Researcher: The target is a 2TM domain-containing protein from Solitalea: MPQPKNDFAFLRKWEKERKENKWRFAIRIGILRYTLPVIAIVTIYDLINGIKDFDLYLKIRVWYGIPIYLLCGLLGGLLMWYNNEKRYKSLKGLD

The starting binder is: DDDDDDDDDDEANQVTFKLMPLLFILIDLKFNSVIEKYFEIKEEEGLDEEEAEEVLEELLEEALEEIFILIIIFVIITLEVVDHILNHQ

Predicted starting complex, target first:
Amino acid sequence: MPQPKNDFAFLRKWEKERKENKWRFAIRIGILRYTLPVIAIVTIYDLINGIKDFDLYLKIRVWYGIPIYLLCGLLGGLLMWYNNEKRYKSLKGLD
Amino acid sequence: DDDDDDDDDDEANQVTFKLMPLLFILIDLKFNSVIEKYFEIKEEEGLDEEEAEEVLEELLEEALEEIFILIIIFVIITLEVVDHILNHQ
């Protein structure tokens, strides 16, 4: 069920934002909005509970965890870009 | 910004917005499980450092495979839900 008012606002906003490189958009939205808060929350939680084995913590959370969270954040941002582009092209009839 | 509640006009992005925290939580649980199982096995079997490292590597490999599967499921669900929403409109 299309909402012409909401579609118009989306088109105005996305038309300006789609000039940005998709990878830069994905970093800004996926990593800054999702990955960084998650890393901060997980790190704070670990510090409150205490780190029993520092070498293990670095291996699990830093060496494996942080790159995976970054990858997932980037992936999420790219998916949001893809969804916005798909909606934009559908509304403009460009397919 | 703390309140963007135009739910119907951004349904596709709302799926991604809700699934992302869920994915991160599941990944965190997998890493916590690795740490918990490592200490449990090391204590129960009285492993030396070399044996404990082998156990850690096995636990990590299993967890990483499960995390990769979770990521694939996340991508599939996100893409299928978006296609369903766009085709239904």

Modeller: All structures and changes in binding here are computed, not measured.

Researcher: True or false: F31A+I67V+L86N is predicted to bind less tightly than the parent sequence.

Modeller: True. Binder Phe31 lies against target Ile60, Tyr64, Gly65 and Ile68, whereas alanine only grazes Ile60. Binder Val67 gains contact with target Ile68, but Asn86 nearly loses target Lys86. Removing the ring plausibly leaves a hydrophobic patch uncovered.

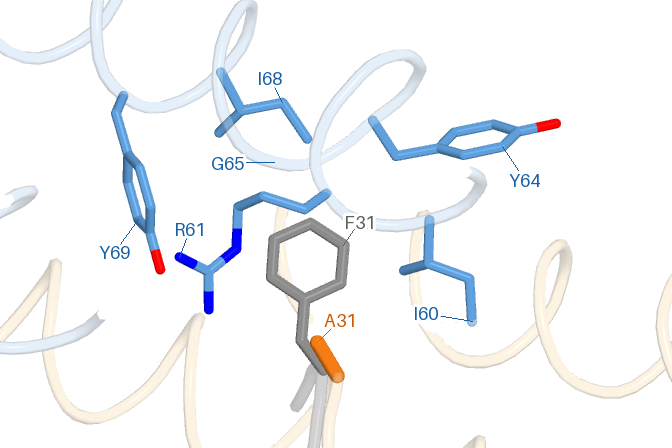
F31A near target Ile60, Tyr64 and Ile68, with the old side chain gray, the new one orange and target residues blue. Each close-up shows one of several predicted models, with close polar atoms joined by dashes; a bond that most other predictions lack is treated as absent in the text.

Researcher: After F24I+F31A+V34Q, does predicted binding go down?

Modeller: Yes, it drops. At binder position 24, isoleucine keeps target Val38 and Tyr69 and adds Thr35, but loses Tyr34 and Cys72. Binder Ala31 and Gln34 make no lasting contact. With F31A again in a weaker variant, suspicion falls on it.

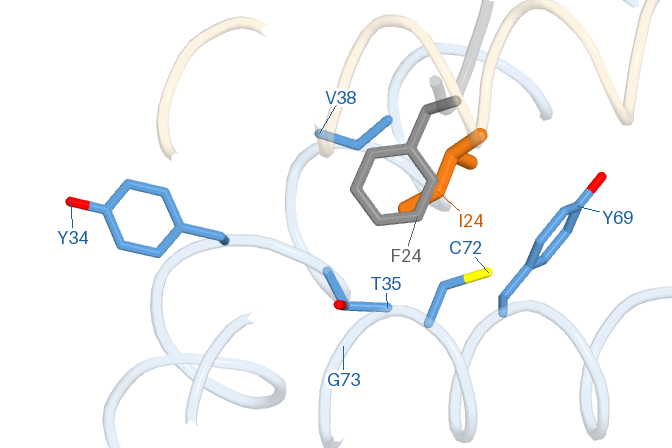
F24I beside target Tyr34, Thr35, Val38, Tyr69 and Cys72.

Researcher: Does L60K+I71W+Q89I strengthen predicted binding?

Modeller: No, it gets far weaker. Binder Lys60 still meets target Ile60 and Tyr64, but brings charge to a hydrophobic spot near target Lys59. Binder Trp71 adds target Leu75 to its Cys72 contact, while Ile89 hardly engages. Binder Leu23 and Ile27 lose contacts, so charge or bulk may disturb the packing.

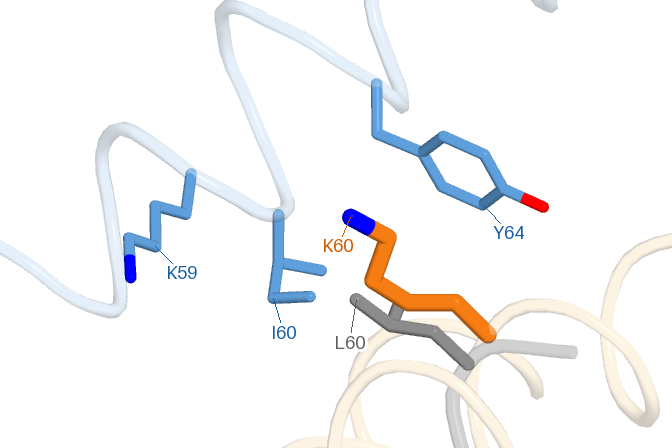
L60K beside target Lys59, Ile60 and Tyr64.

Researcher: Up, down or flat: predicted binding after N13Q+L86Q?

Modeller: Flat, so the parent sequence stays. Binder position 13 gives up packing on target Met80 and a hydrogen bond to Asn84. Position 86 trades packing on target Lys86 for a hydrogen bond to the Asn83 backbone. These changes may offset each other.

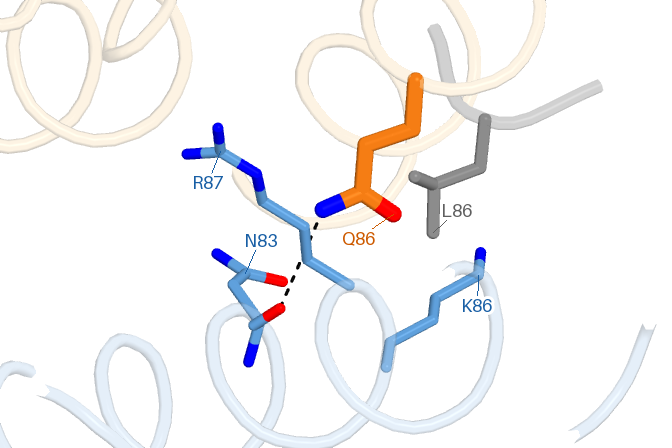
L86Q near target Asn83, Lys86 and Arg87.

Researcher: Is F17E+M20R+L60T a predicted upgrade over the parent sequence?

Modeller: No, it's a downgrade. Binder Glu17 and Arg20 still touch target Tyr34, and Arg20 keeps Gly76, but this largely nonpolar surface probably repays little of the cost of burying charges. Binder Thr60 keeps target Tyr64 and loses Ile60.

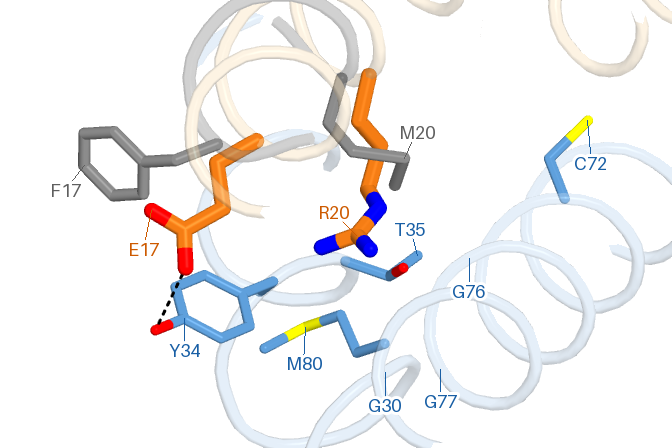
M20R and F17E near target Tyr34, Gly76 and Met80.

Researcher: Is predicted binding worse or better with L23M+F39Y+L56Y?

Modeller: Neither, and the edits aren't kept. Binder Met23 covers target Cys72 as leucine does. Binder Tyr39 leaves target Leu56 for Lys52 and Asp53, hydrogen-bonding to the latter, and binder Tyr56 adds target Ile60. Lost packing on target Tyr34 and Ile68 may cancel these gains.

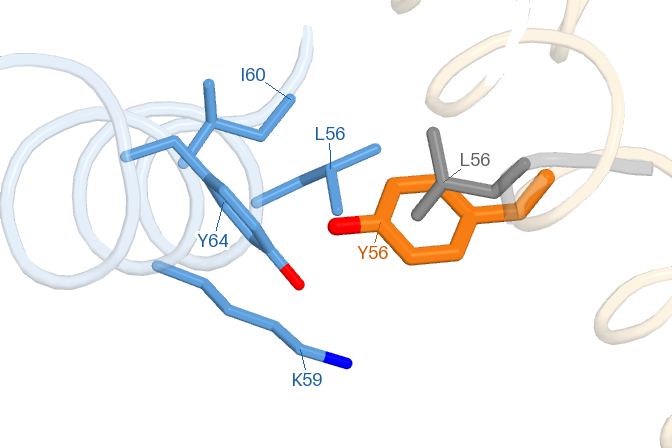
L56Y beside target Leu56, Lys59 and Ile60.

Researcher: True or false: F24P+F31L is predicted to bind less tightly than the parent sequence.

Modeller: True. Binder Pro24 loses target Cys72 and, lacking a backbone amide hydrogen, may strain the second helix. Binder Leu31 retains only target Ile60 from the ring's patch. Either could contribute.

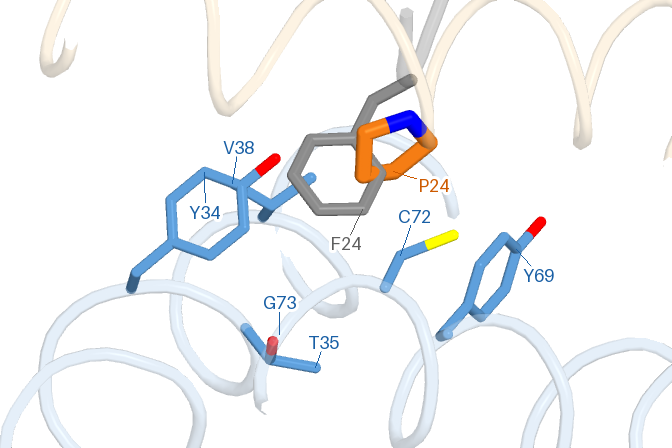
F24P near target Tyr34, Val38, Tyr69 and Cys72.

Researcher: After T16V+F39L, does predicted binding go down?

Modeller: No, it goes up, and this becomes the parent sequence. Binder Val16 replaces threonine's hydroxyl with a methyl, keeping target Met80 and adding Gly76, which likely suits this nonpolar spot. Binder position 39 shifts from target Leu56 to Lys52. Neither edit can claim the gain alone.

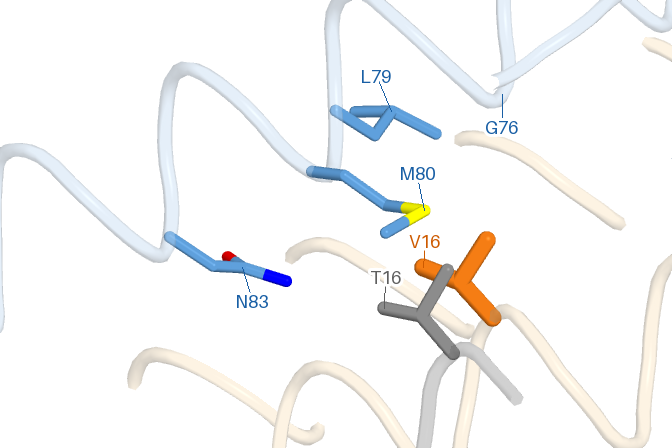
T16V beside target Gly76, Leu79 and Met80.

Researcher: Does V16N+I27R+L64G strengthen predicted binding?

Modeller: No, it gets far weaker, and no reliable bound arrangement emerges. In the parent sequence, binder Val16 covers target Gly76 and Met80, Ile27 meets target Tyr69, and Leu64 meets target Tyr64. An amide, a charge and a helix-loosening glycine presumably undermine this hydrophobic face.

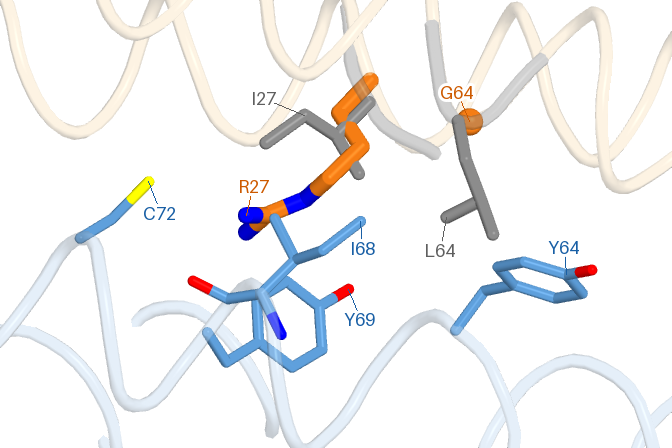
I27R and L64G near target Tyr64, Ile68 and Tyr69.

Researcher: Up, down or flat: predicted binding after A12L+V16L+L23E?

Modeller: Flat, so nothing carries forward. Binder Leu12 touches target Asn83 as alanine does, and Leu16 keeps target Met80 while exchanging Gly76 for Leu79. Binder Glu23 still meets target Cys72; the contacts don't explain why its charge is tolerated.

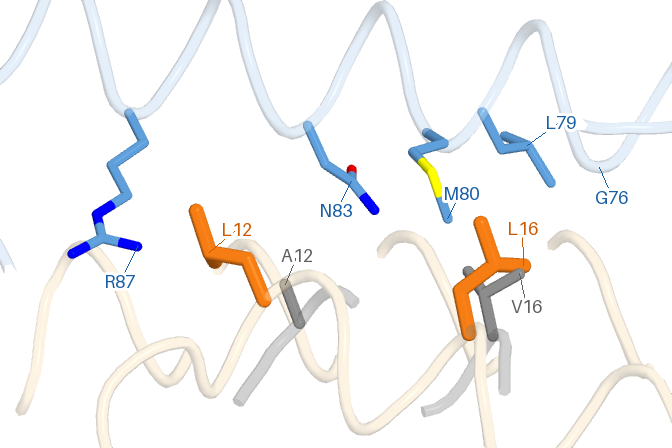
V16L and A12L near target Leu79, Met80 and Asn83.

Researcher: Is F24V+L39M a predicted upgrade over the parent sequence?

Modeller: No, it's a sideways move and isn't kept. Binder Val24 holds target Val38 and Tyr69 but loses Thr35 and Cys72. Binder Met20 picks up that cysteine, perhaps compensating, while Met39 adds target Asp53. A ring at 24 appears dispensable here.

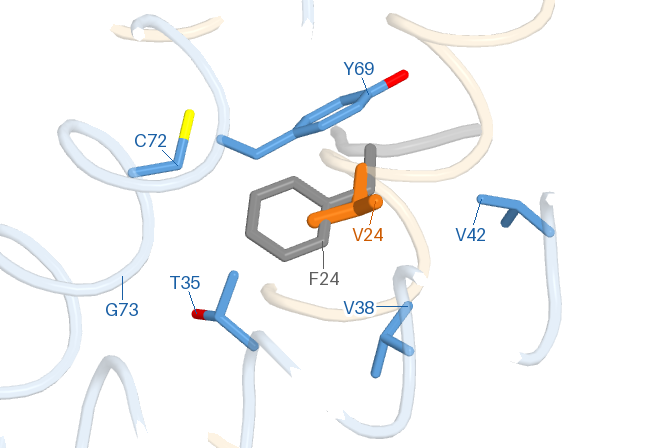
F24V near target Thr35, Val38, Tyr69 and Cys72.

Researcher: Is predicted binding worse or better with F31L+I35F?

Modeller: Worse. Binder Leu31 loses target Tyr64 and Gly65. Binder Phe35 keeps isoleucine's contacts with target Leu56, Tyr57 and Ile60 and adds Asp53. Moving the ring a helical turn along may fit the surface less well.

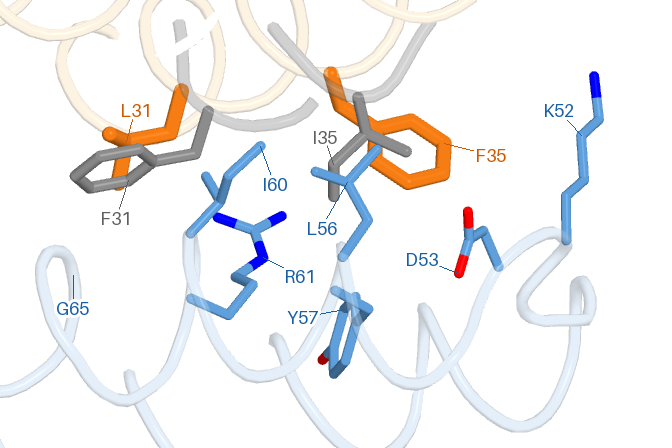
I35F and F31L near target Asp53, Leu56, Tyr57 and Ile60.

Researcher: True or false: D7L+D8I+F17A is predicted to bind less tightly than the parent sequence.

Modeller: False; it binds more tightly in the model and becomes the parent sequence. Binder Asp7 and Asp8 hardly engage the target. Leu7 now rests against target Phe10, Lys13, Trp14 and Glu17, with a backbone hydrogen bond to Asn84, and Ile8 against target Arg33, Tyr34 and Met80. Binder Ala17 keeps target Tyr34 but releases Met80, possibly making room. The new hydrophobic side chains seem to anchor the acidic first helix, whose Asp3 and Asp4 form salt bridges with target Lys13 and Arg28.

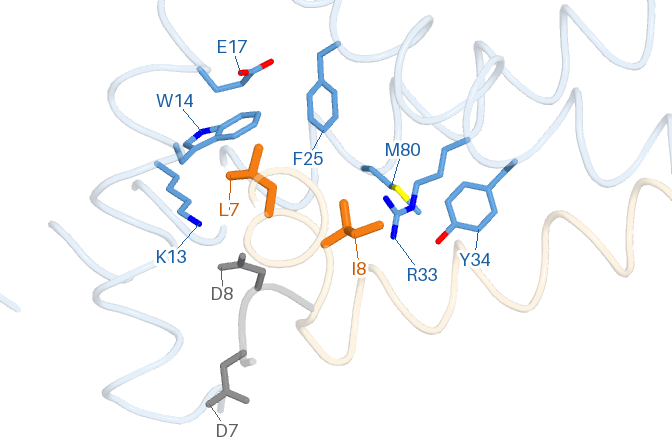
D7L and D8I near target Lys13, Trp14, Arg33, Tyr34 and Met80, with the old binder laid onto the new pose.

Researcher: After D3P+I27V+N87D, does predicted binding go down?

Modeller: Yes, it falls. Binder Pro3 forfeits the salt bridge to target Lys13, and the shorter Val27 keeps target Tyr69 but loses Ile68. Binder position 87 stays out of contact. Binder Ile8 and Ala17 also lose target Tyr34, suggesting a loosened anchor.

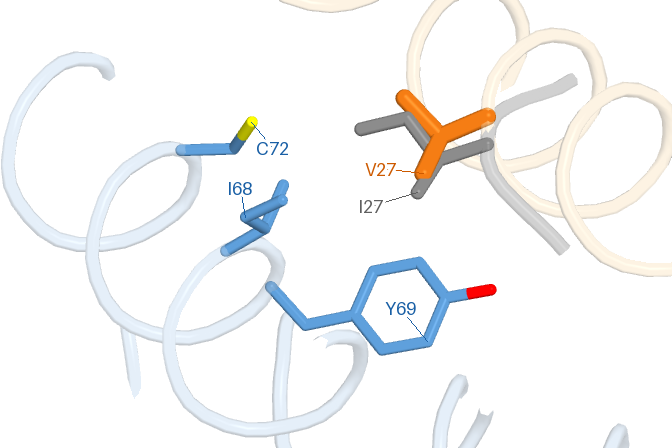
I27V near target Ile68, Tyr69 and Cys72.

Researcher: Does E43K+V82T strengthen predicted binding?

Modeller: No, it stays about the same, as the parent sequence remains in place. Binder position 43 has no lasting contact with either charge. Binder Thr82 keeps valine's packing on target Asn83 and adds a hydrogen bond, which may merely replace one to water.

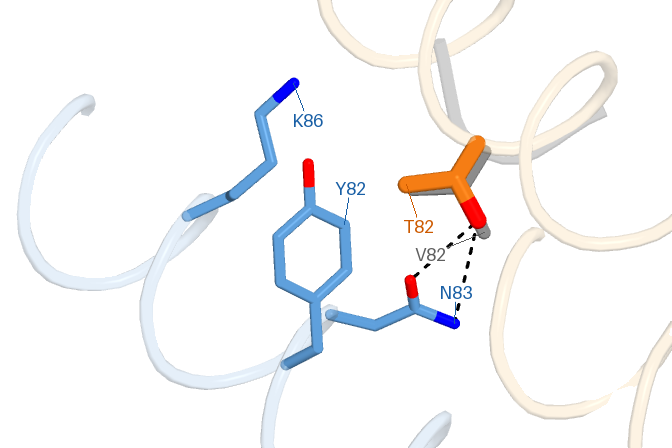
V82T beside target Tyr82, Asn83 and Lys86.

Researcher: Up, down or flat: predicted binding after F31L+V82T?

Modeller: Flat, and it isn't kept. Binder Thr82 again hydrogen-bonds to target Asn83, while Leu31 loses target Tyr64, Gly65 and Ile68. So the ring is replaceable here, and the earlier losses with F31L may reflect its partner edits or the earlier parent sequences.

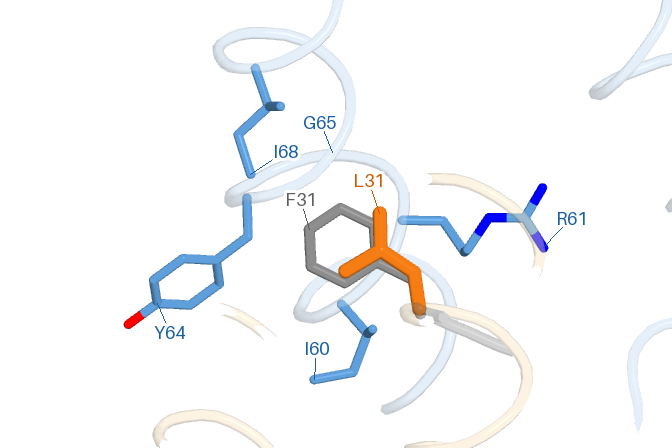
F31L near target Ile60, Tyr64, Gly65 and Ile68.

Researcher: Which design is best overall?

Modeller: The one carrying D7L+D8I+T16V+F17A+F39L, predicted to bind far better than the start: DDDDDDLIDDEANQVVAKLMPLLFILIDLKFNSVIEKYLEIKEEEGLDEEEAEEVLEELLEEALEEIFILIIIFVIITLEVVDHILNHQ

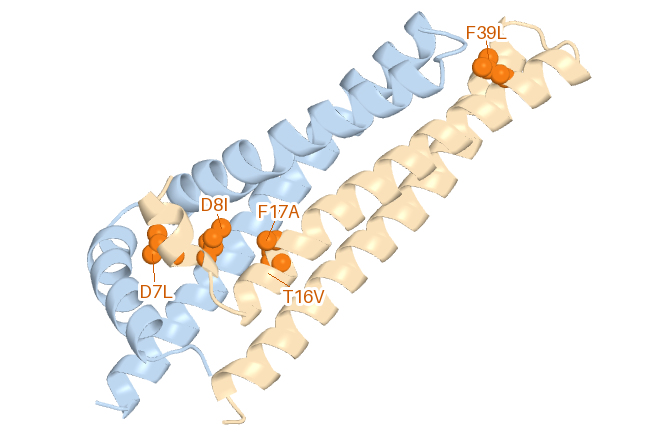
The final complex, with the target pale blue, the binder pale orange and side chains differing from the start as orange spheres.

Researcher: What does this target want from a binder?

Modeller: The predictions favor a long hydrophobic face: binder positions 16 and 20 over target Gly76, 24 against Val38 and Tyr69, 27 against Ile68 and Tyr69, 31 and 35 around Ile60, and 60 and 64 against Tyr64. Valine or leucine serves at 16, and phenylalanine at 24 and 31, though valine and leucine respectively can substitute.

They also favor aliphatic anchors at binder positions 7 and 8, by target Trp14 and Tyr34, alongside a small residue at 17 and aspartates facing target Lys13, Arg28 and Arg33. Binder positions 23, 43, 82 and 86 look more forgiving.

With the caution that edits come in groups, the predictions argue against alanine at binder position 31, charge at 20, 27 or 60, proline at 3 or 24, and glycine at 64.